# Recognition of a Helical Surface on Sigma-70 by a Nanobody

The surface that this nanobody covered on RNA polymerase subunit sigma-70 was largely helical. It combined a small hydrophobic patch with polar and charged side chains, several of them glutamates.

Target sequence: MSKPRYKWWGYVKNIIRAYPELKSQAEELRRTSLTAVYGGAAVKRGDIADKVFQAAARELPRQEQREYEAVTEAIAATERYSNGVDRLKIIRLVYWNGGYTLEGAALSIPCGVASAWRWHGEFIKLVAGQLGFMD

Starting nanobody: QVQLVESGGGLVQAGGSLRLSCAASGSIFRIFRMGWYRQAPGKQRELVAAINSRGKIKYADSVKGRFTISRDNAKNTVYLQMNSLKPGDTAVYYCNLLDRANYNYYDYWGQGTQVTVSS

Structure prediction before any mutation:
């Protein structure tokens, strides 16, 4: 099987690998912003400075936010396939659950190794597309 | 290059305590997340405790209330205080550091330290 020769291939794989932490931090920022508005230090509502502070705390830094959103959208797109559960299981095993090889991950579902290679590559390209690398 | 060195593992009786340390050295830019995983024979590696770049701490449900993670930012060192140890805590404990540098992510792992809890 041949390896894609995209300059961004390795970078997109690293984003996917970091995604659980990206997601965790994005969710923490959202919870912190909601706490500041409803139950914390944000008792002075209507203040422009307070609103700007709360808005700034709702998202990751710009590039990290784009990375988080790109993988989130790739997951959503993959879920729309009829075999989306199996496709995402491959990604989970390879990137998030102990670092299976692609061949090893394929053994855990009813698919051939060639299908696992294709699904893996397709997922990487979905993330790349969300980041603007696919045109 | 980043290197992680774990220490503090060993053999302990049930109910005992151990303190693990992990010192990070090398060209570290921004620690996105640092923490501890463990792997028992025949099981998948699992998160034990982590602290992220925003100071948020996570624990596995199985260790909440018994383990405490802390960090010394000046030394790039993370600690895991393990109290009330159980035989089920027996595993190789690995330090993990996720570094964010130059628009990329670098995932580093220590060599692991054995923790054995005898009944």
């Amino acid at each position: 099987m041949s390896k894609p020769r995209y300059k961004w291939w390795g970078y997109v794989k690293n984003i996917i690998r970091a995604y659980p932490e990206l997601k965790s931090q994005a969710e923490e920022l959202r919870r912190t912003s909601l706490t500041a508005v409803y139950g914390g230090a944000a008792v002075k509502r209507g203040d422009i400075a307070d609103k700007v502070f709360q808005a700034a705390a709702r998202e990751l830094p710009r590039q990290e936010q784009r990375e988080y959103e790109a993988v989130t959208e790739a997951i959503a797109a993959t879920e729309r396939y009829s075999n989306g559960v199996d496709r995402l299981k491959i990604i989970r095993l390879v990137y998030w659950n102990g670092g299976y090889t692609l061949e090893g991950a394929a053994l855990s579902i009813p698919c051939g190794v060639a299908s696992a290679w294709r699904w893996h590559g397709e997922f990487i390209k979905l993330v790349a597309g969300q980041l603007g690398f696919m045109d | 290059q980043v290197q992680l060195v774990e220490s503090g593992g060993g053999l302990v009786q049930a109910g005992g305590s151990l303190r693990l340390s992990c010192a990070a050295s090398g060209s570290i830019f921004r620690i996105f997340r640092m923490g501890w995983y463990r792997q028992a024979p025949g099981k998948q590696r699992e998160l034990v405790a982590a602290i992220n770049s925003r100071g948020k701490i996570k624990y596995a449900d199985s260790v909440k209330g018994r383990f405490t993670i802390s960090r010394d930012n000046a030394k790039n060192t993370v600690y895991l205080q393990m109290n009330s140890l159980k035989p089920g805590d027996t595993a190789v404990y690995y330090c993990n550091l996720l570094d964010r540098a130059n628009y990329n992510y670098y995932d580093y792992w220590g060599q692991g330290t054995q923790v054995t809890v005898s009944s």

One stretch of the target presented Asn14, Ile15, Arg17, Ala18, Glu21, Leu22, Gln25 and Glu28, and another presented Gln63, Glu64 and Glu67. Both chains were numbered sequentially, without an antibody scheme.

Structures were modelled and changes in binding were judged by a computed score; nothing was measured. Each mutant was made from, and compared with, the best design so far, called the reference.

## 1. F32N

Replacing Phe32 in the binder's CDR1 with asparagine was predicted to diminish binding greatly. The ring had rested against the target's Glu21, Leu22, Gln25 and Glu64, while its backbone hydrogen-bonded to Gln25. The mutant could not be placed reliably, but a small polar amide was probably a poor substitute for that nonpolar surface. The starting design remained the reference.

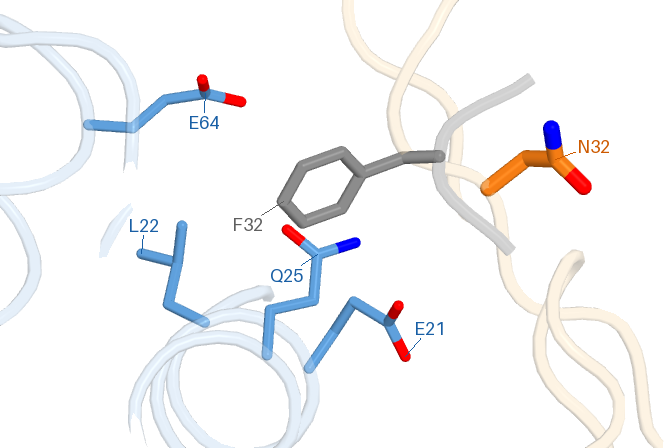
F32N, with the old side chain in gray, the new one in orange, and target Glu21, Leu22, Gln25 and Glu64 in blue. The close-ups each come from a single predicted structure, whose polar contacts are dashed; the text counts only contacts that most of the models share.

## 2. N52D

With N52D in CDR2, computed binding went up, and the mutant became the reference. Asn52 had hydrogen-bonded to the target's Glu21 and Glu28, whereas Asp52 only grazed Glu21 and Gln25. The nanobody shifted, its Phe32 reaching target Ala18 and its Arg33 bonding to the backbone of target Arg17, although this brought two positive charges close. Hydrogen bonds from binder Ser53 and Asn104 were lost. Any benefit presumably came from the rearrangement, since aspartate is an unlikely partner for glutamates.

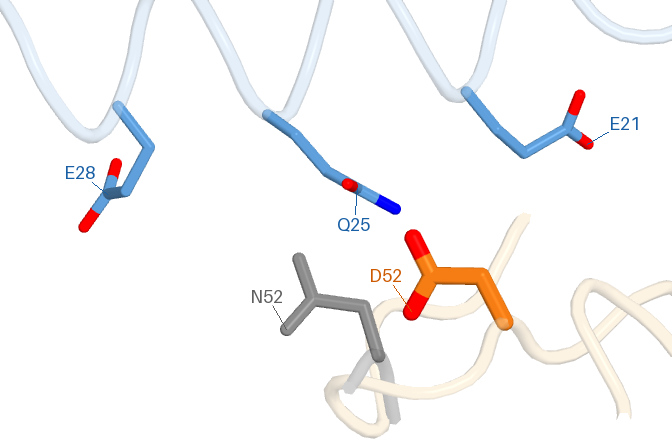
N52D beside target Glu21, Gln25 and Glu28.

## 3. F32L+K56N+Y103R

The mutant F32L+K56N+Y103R, altered in all three CDRs, was superior by the score and was carried forward. Leu32 kept the contact with target Glu21 but gave up Ala18 and Leu22, and Asn56 hydrogen-bonded to target Ser24 as lysine had. Where Tyr103 had simply lain against target Gln63, Arg103 added side-chain and backbone hydrogen bonds. Binder Arg54 also gained a salt bridge to target Glu28. The new polar contacts may have outweighed the lost ones, but no single mutation could be credited.

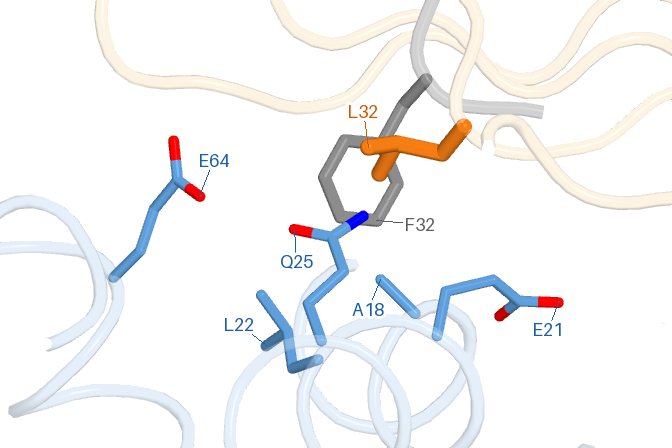
F32L among target Ala18, Glu21, Leu22, Gln25 and Glu64.

## 4. F29S+D52N

Combining F29S in CDR1 with the reversion D52N was predicted to boost binding, and both were kept. Neither residue at position 29 made a lasting contact with the target. Asn52 recovered its hydrogen bond to target Glu21, which an amide can donate and a carboxylate cannot, and binder Tyr105 gained contact with target Leu22. Since the opposite exchange had been favored earlier, either the preference at position 52 depended on its surroundings or Ser29 helped indirectly.

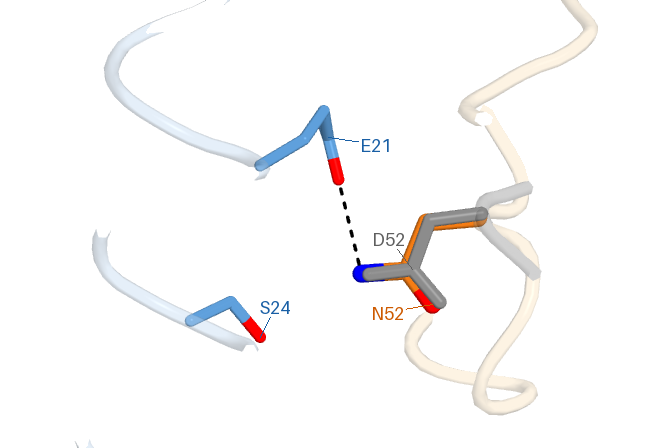
D52N beside target Glu21 and Ser24.

## 5. R54K+N104I

Under R54K in CDR2 and N104I in CDR3, computed binding went down sharply. Arg54 had formed a salt bridge with target Glu28, and Asn104 had touched target Tyr11 and hydrogen-bonded to Asn14. Neither replacement engaged the target steadily, and binder Asn56 and Arg100 lost hydrogen bonds too. Lysine lacks arginine's broad array of donors, and isoleucine has no polar side-chain group, so either mutation could have contributed. Neither was kept.

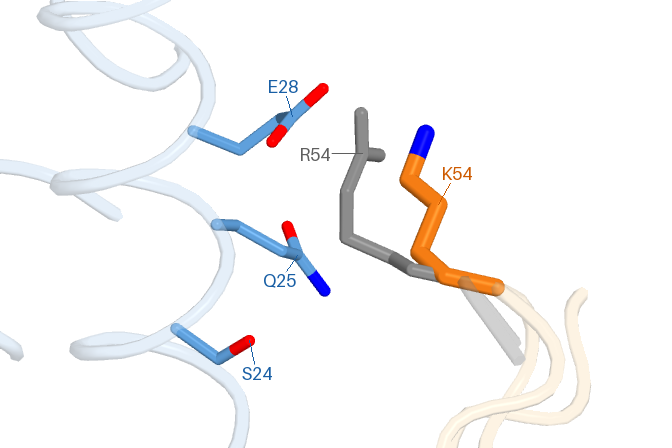
R54K near target Ser24, Gln25 and Glu28.

## 6. R33H

The CDR1 mutant R33H was predicted to bind more weakly and was set aside. Histidine still lay against target Glu21 but did not reproduce arginine's salt bridge to it. Because histidine is shorter and mostly neutral, the missing charge pair was the likeliest cause.

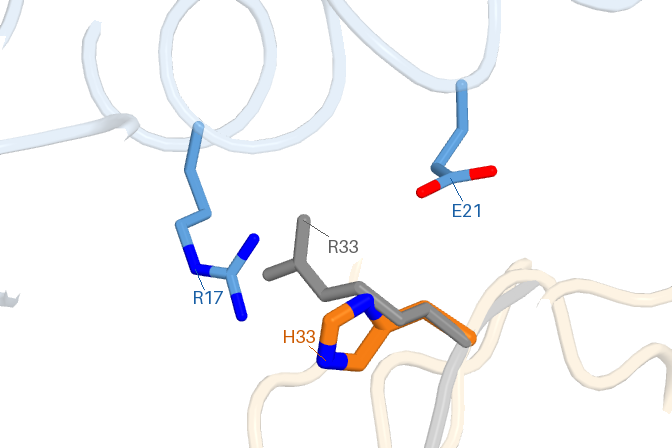
R33H with target Arg17 and Glu21.

## 7. L32I+R33Q+N104D

The triple mutant L32I+R33Q+N104D was far inferior by the score, and the reference stood. Ile32 added contact with target Ala18, but Gln33 lost the salt bridge to Glu21, and Asp104 lost the hydrogen bond to Asn14. The binder's neighboring Tyr105 also gave up its backbone bond to target Asn14 and its contact with Leu22. Losses in two loops apparently outweighed the gains, though their shares could not be separated.

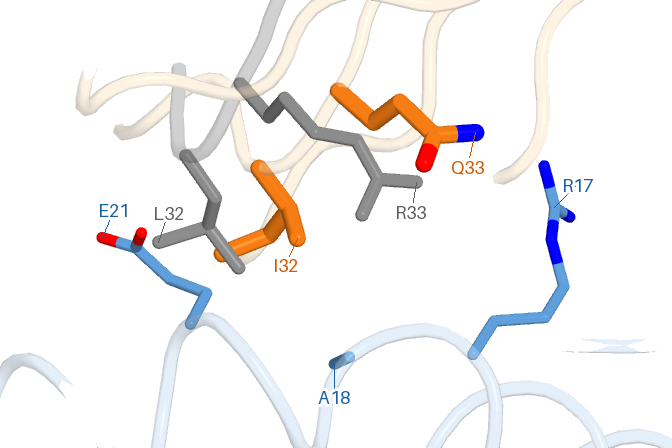
L32I and R33Q facing target Arg17, Ala18 and Glu21.

## 8. D107L

D107L, near the end of CDR3, sent computed binding down steeply and was discarded. Asp107 had lain against target Arg17 in a salt bridge. No dependable structure emerged for the mutant, so it was unclear whether the fault lay in removing that contact or in introducing a bulky hydrophobic group at a polar site.

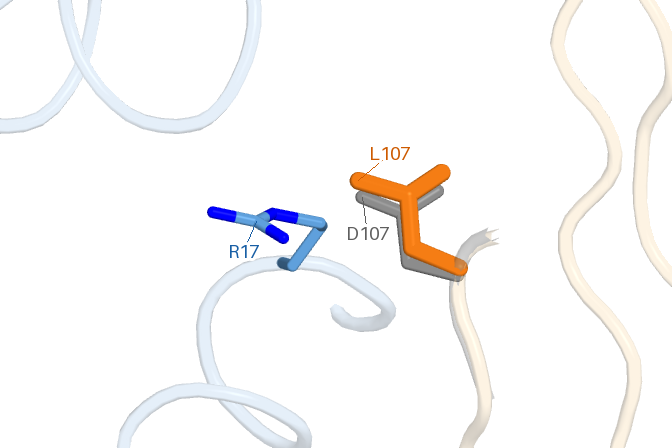
D107L, laid onto the reference pose, beside target Arg17.

## 9. R103P+Y105N

Together, the CDR3 mutations R103P+Y105N were predicted to diminish binding severely, and neither was retained. Arg103 had hydrogen-bonded to target Gln63, while Tyr105 had covered the target's Ile15, Ala18 and Leu22 and bonded to Asn14 and Glu67. The mutant's position on the target was uncertain. Proline may have distorted the loop, and asparagine was probably too small and polar to replace the ring.

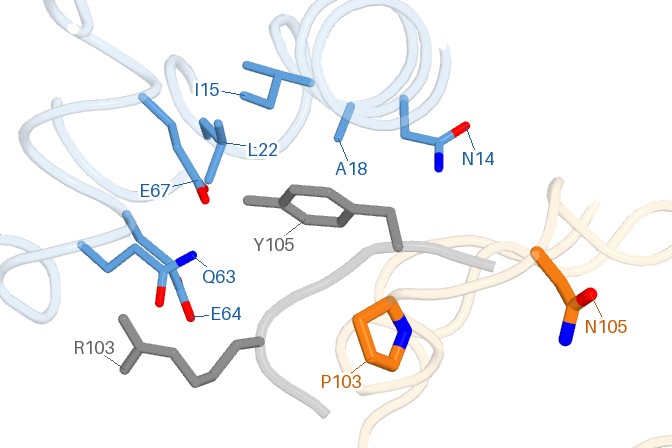
R103P and Y105N, laid onto the reference pose, with target Asn14, Ile15, Ala18, Leu22, Gln63 and Glu67.

## 10. R103Y+N104D

A mutant pairing the reversion R103Y with N104D was predicted to bind much more weakly and was dropped. Tyr103 lost arginine's hydrogen bonds to target Gln63 and merely brushed Tyr11, and binder Arg100 lost its own bond to Gln63. Asp104 kept the bond to target Asn14. The contacts suggested that release of Gln63 was costly, although the new negative charge could also have contributed.

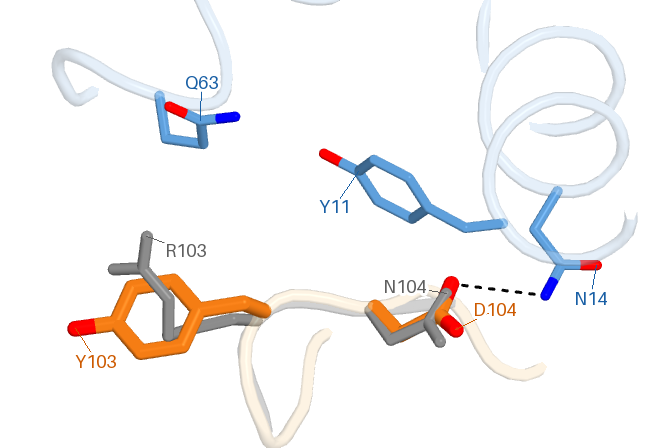
R103Y and N104D near target Tyr11, Asn14 and Gln63.

## 11. L32F+N104G

L32F+N104G proved far inferior by the score, leaving the reference unchanged. The restored Phe32 again reached target Ala18 and Leu22, but Gly104 had no side chain to bond with target Asn14. Binder Arg100 and Arg103 each lost a hydrogen bond to target Gln63. Glycine may have loosened CDR3, though its effect was not isolated.

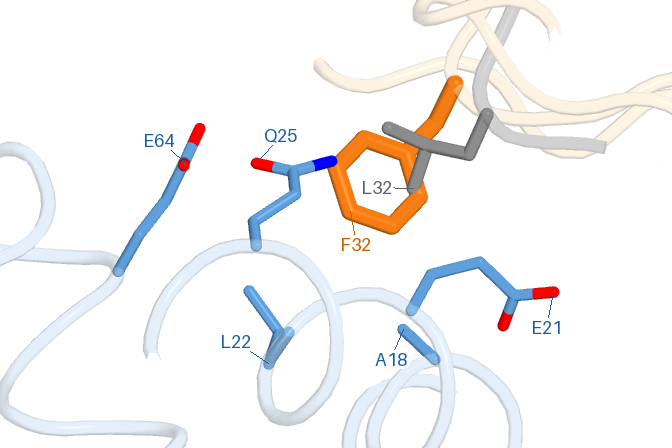
L32F among target Ala18, Glu21, Leu22, Gln25 and Glu64.

## 12. Y105A

When Y105A alone was introduced into CDR3, computed binding went far down, and tyrosine was retained. The mutant yielded no trustworthy complex. A methyl group could hardly span the target's Ile15, Ala18 and Leu22, and it offered no hydroxyl for Glu67. This single mutation supported the inference that Tyr105 was an anchor.

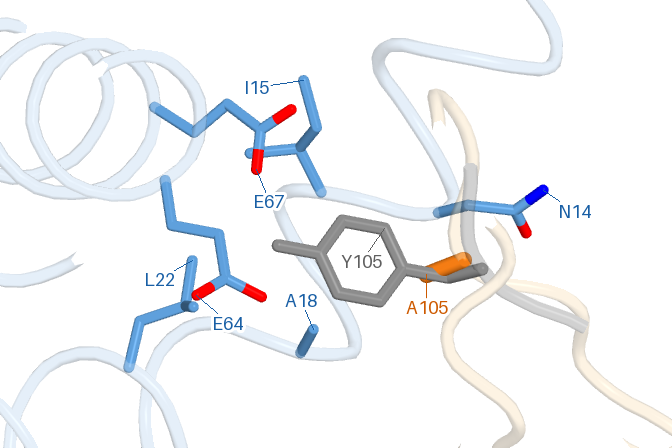
Y105A against target Asn14, Ile15, Ala18, Leu22 and Glu67.

## 13. R54Q+N104I

R54Q+N104I was predicted to diminish binding and was not adopted. Gln54 traded the salt bridge with target Glu28 for hydrogen bonds to Ser24 and the backbone of Gln25. Ile104 again found no steady partner, and binder Arg100 lost its bond to target Gln63. The decline was smaller than with R54K+N104I, suggesting that glutamine's hydrogen bonds served better here than lysine's charge.

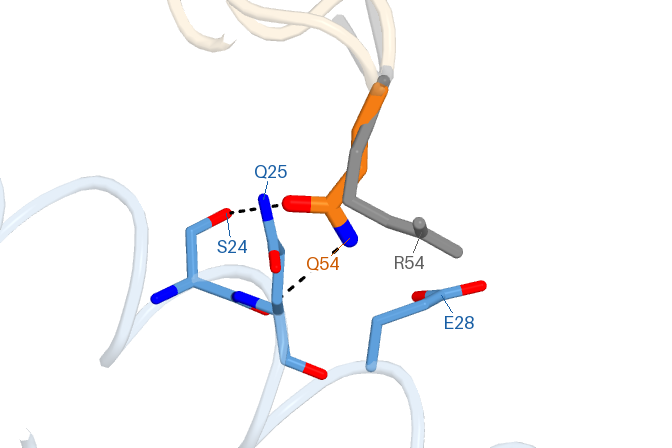
R54Q near target Ser24, Gln25 and Glu28.

## 14. N56D

N56D in CDR2 left computed binding essentially unchanged, so the reference kept asparagine. Aspartate preserved the hydrogen bond to target Ser24, whose hydroxyl can donate to either side chain. Binder Arg54 came close to the like-charged Arg31 of the target, without an evident net cost.

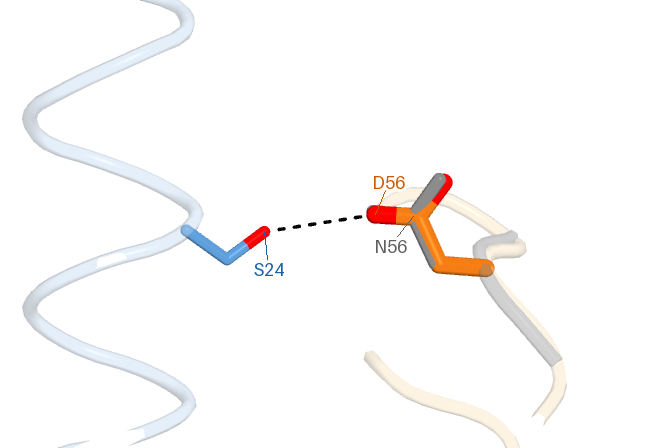
N56D beside target Ser24.

## 15. D107S

The CDR3 mutant D107S was predicted to bind more tightly and became the reference. Ser107 scarcely reached target Arg17, so that salt bridge disappeared, as did the one between binder Arg33 and target Glu21, along with hydrogen bonds from binder Gln44 and Asn56. In exchange, the binder's Ser53 and Leu32 backbone bonded to target Gln25, and Asn52 bonded to target Glu28.

The Arg17 bridge was thus dispensable, and the result with D107L more likely reflected leucine itself. A small polar residue may have let the nanobody settle differently along the helix.

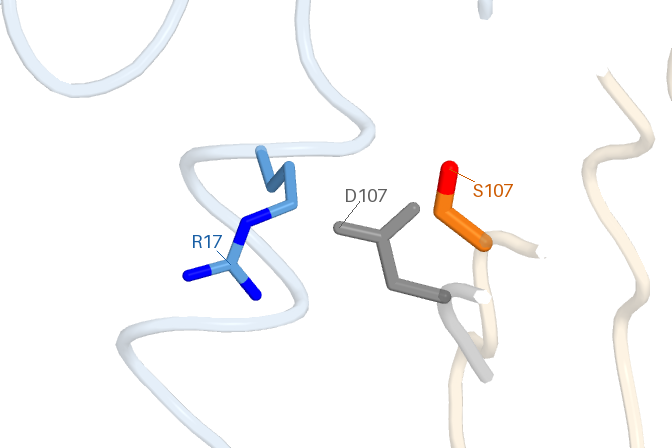
D107S beside target Arg17.

## The resulting design

The best design carried F29S+F32L+K56N+Y103R+D107S. It was far superior to the start by the score, and its interface was predicted with confidence.

Final nanobody: QVQLVESGGGLVQAGGSLRLSCAASGSISRILRMGWYRQAPGKQRELVAAINSRGNIKYADSVKGRFTISRDNAKNTVYLQMNSLKPGDTAVYYCNLLDRANRNYYSYWGQGTQVTVSS

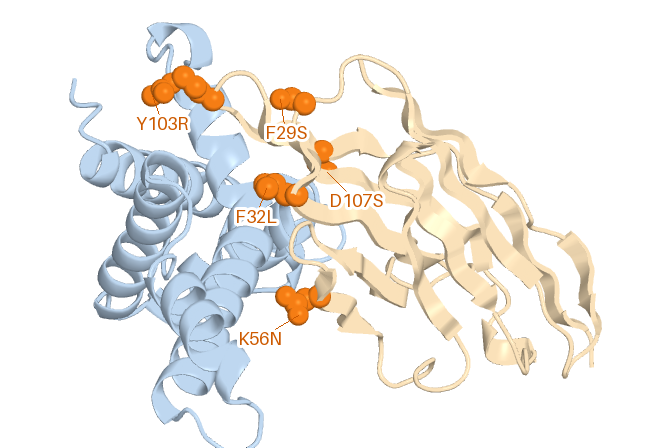
The final complex, with the target in pale blue, the binder in pale orange, and side chains that differ from the start as orange spheres.

## What the target wanted from a binder

The predictions favored a tyrosine at binder position 105, with its ring over the target's Ile15, Ala18 and Leu22 and a hydrogen bond to Glu67. Beside it they favored Asn104, bonded to target Asn14. Every mutant lacking that asparagine was inferior by the score, although each carried another mutation.

Around this center, arginines suited the target's glutamates: binder Arg30 paired with Glu64, Arg100 with Glu64 and Glu67, and Arg54 with Glu28, while Arg33 lay against Glu21. The binder's small polar Asn52, Ser53 and Asn56 supplied hydrogen bonds along target Glu21, Gln25 and Glu28, and position 56 also tolerated aspartate. Position 32 appeared to need a hydrophobic side chain, with leucine sufficient, and position 107 did best with serine. Ser29 and Arg103 arrived in favorable combinations but were not among the final contacts.

The predictions argued against shrinking Tyr105 and against asparagine at 32, histidine at 33 or leucine at 107. They also cautioned against treating lysine as equivalent to arginine at 54, or judging a mutation by one salt bridge when contacts elsewhere could shift with it.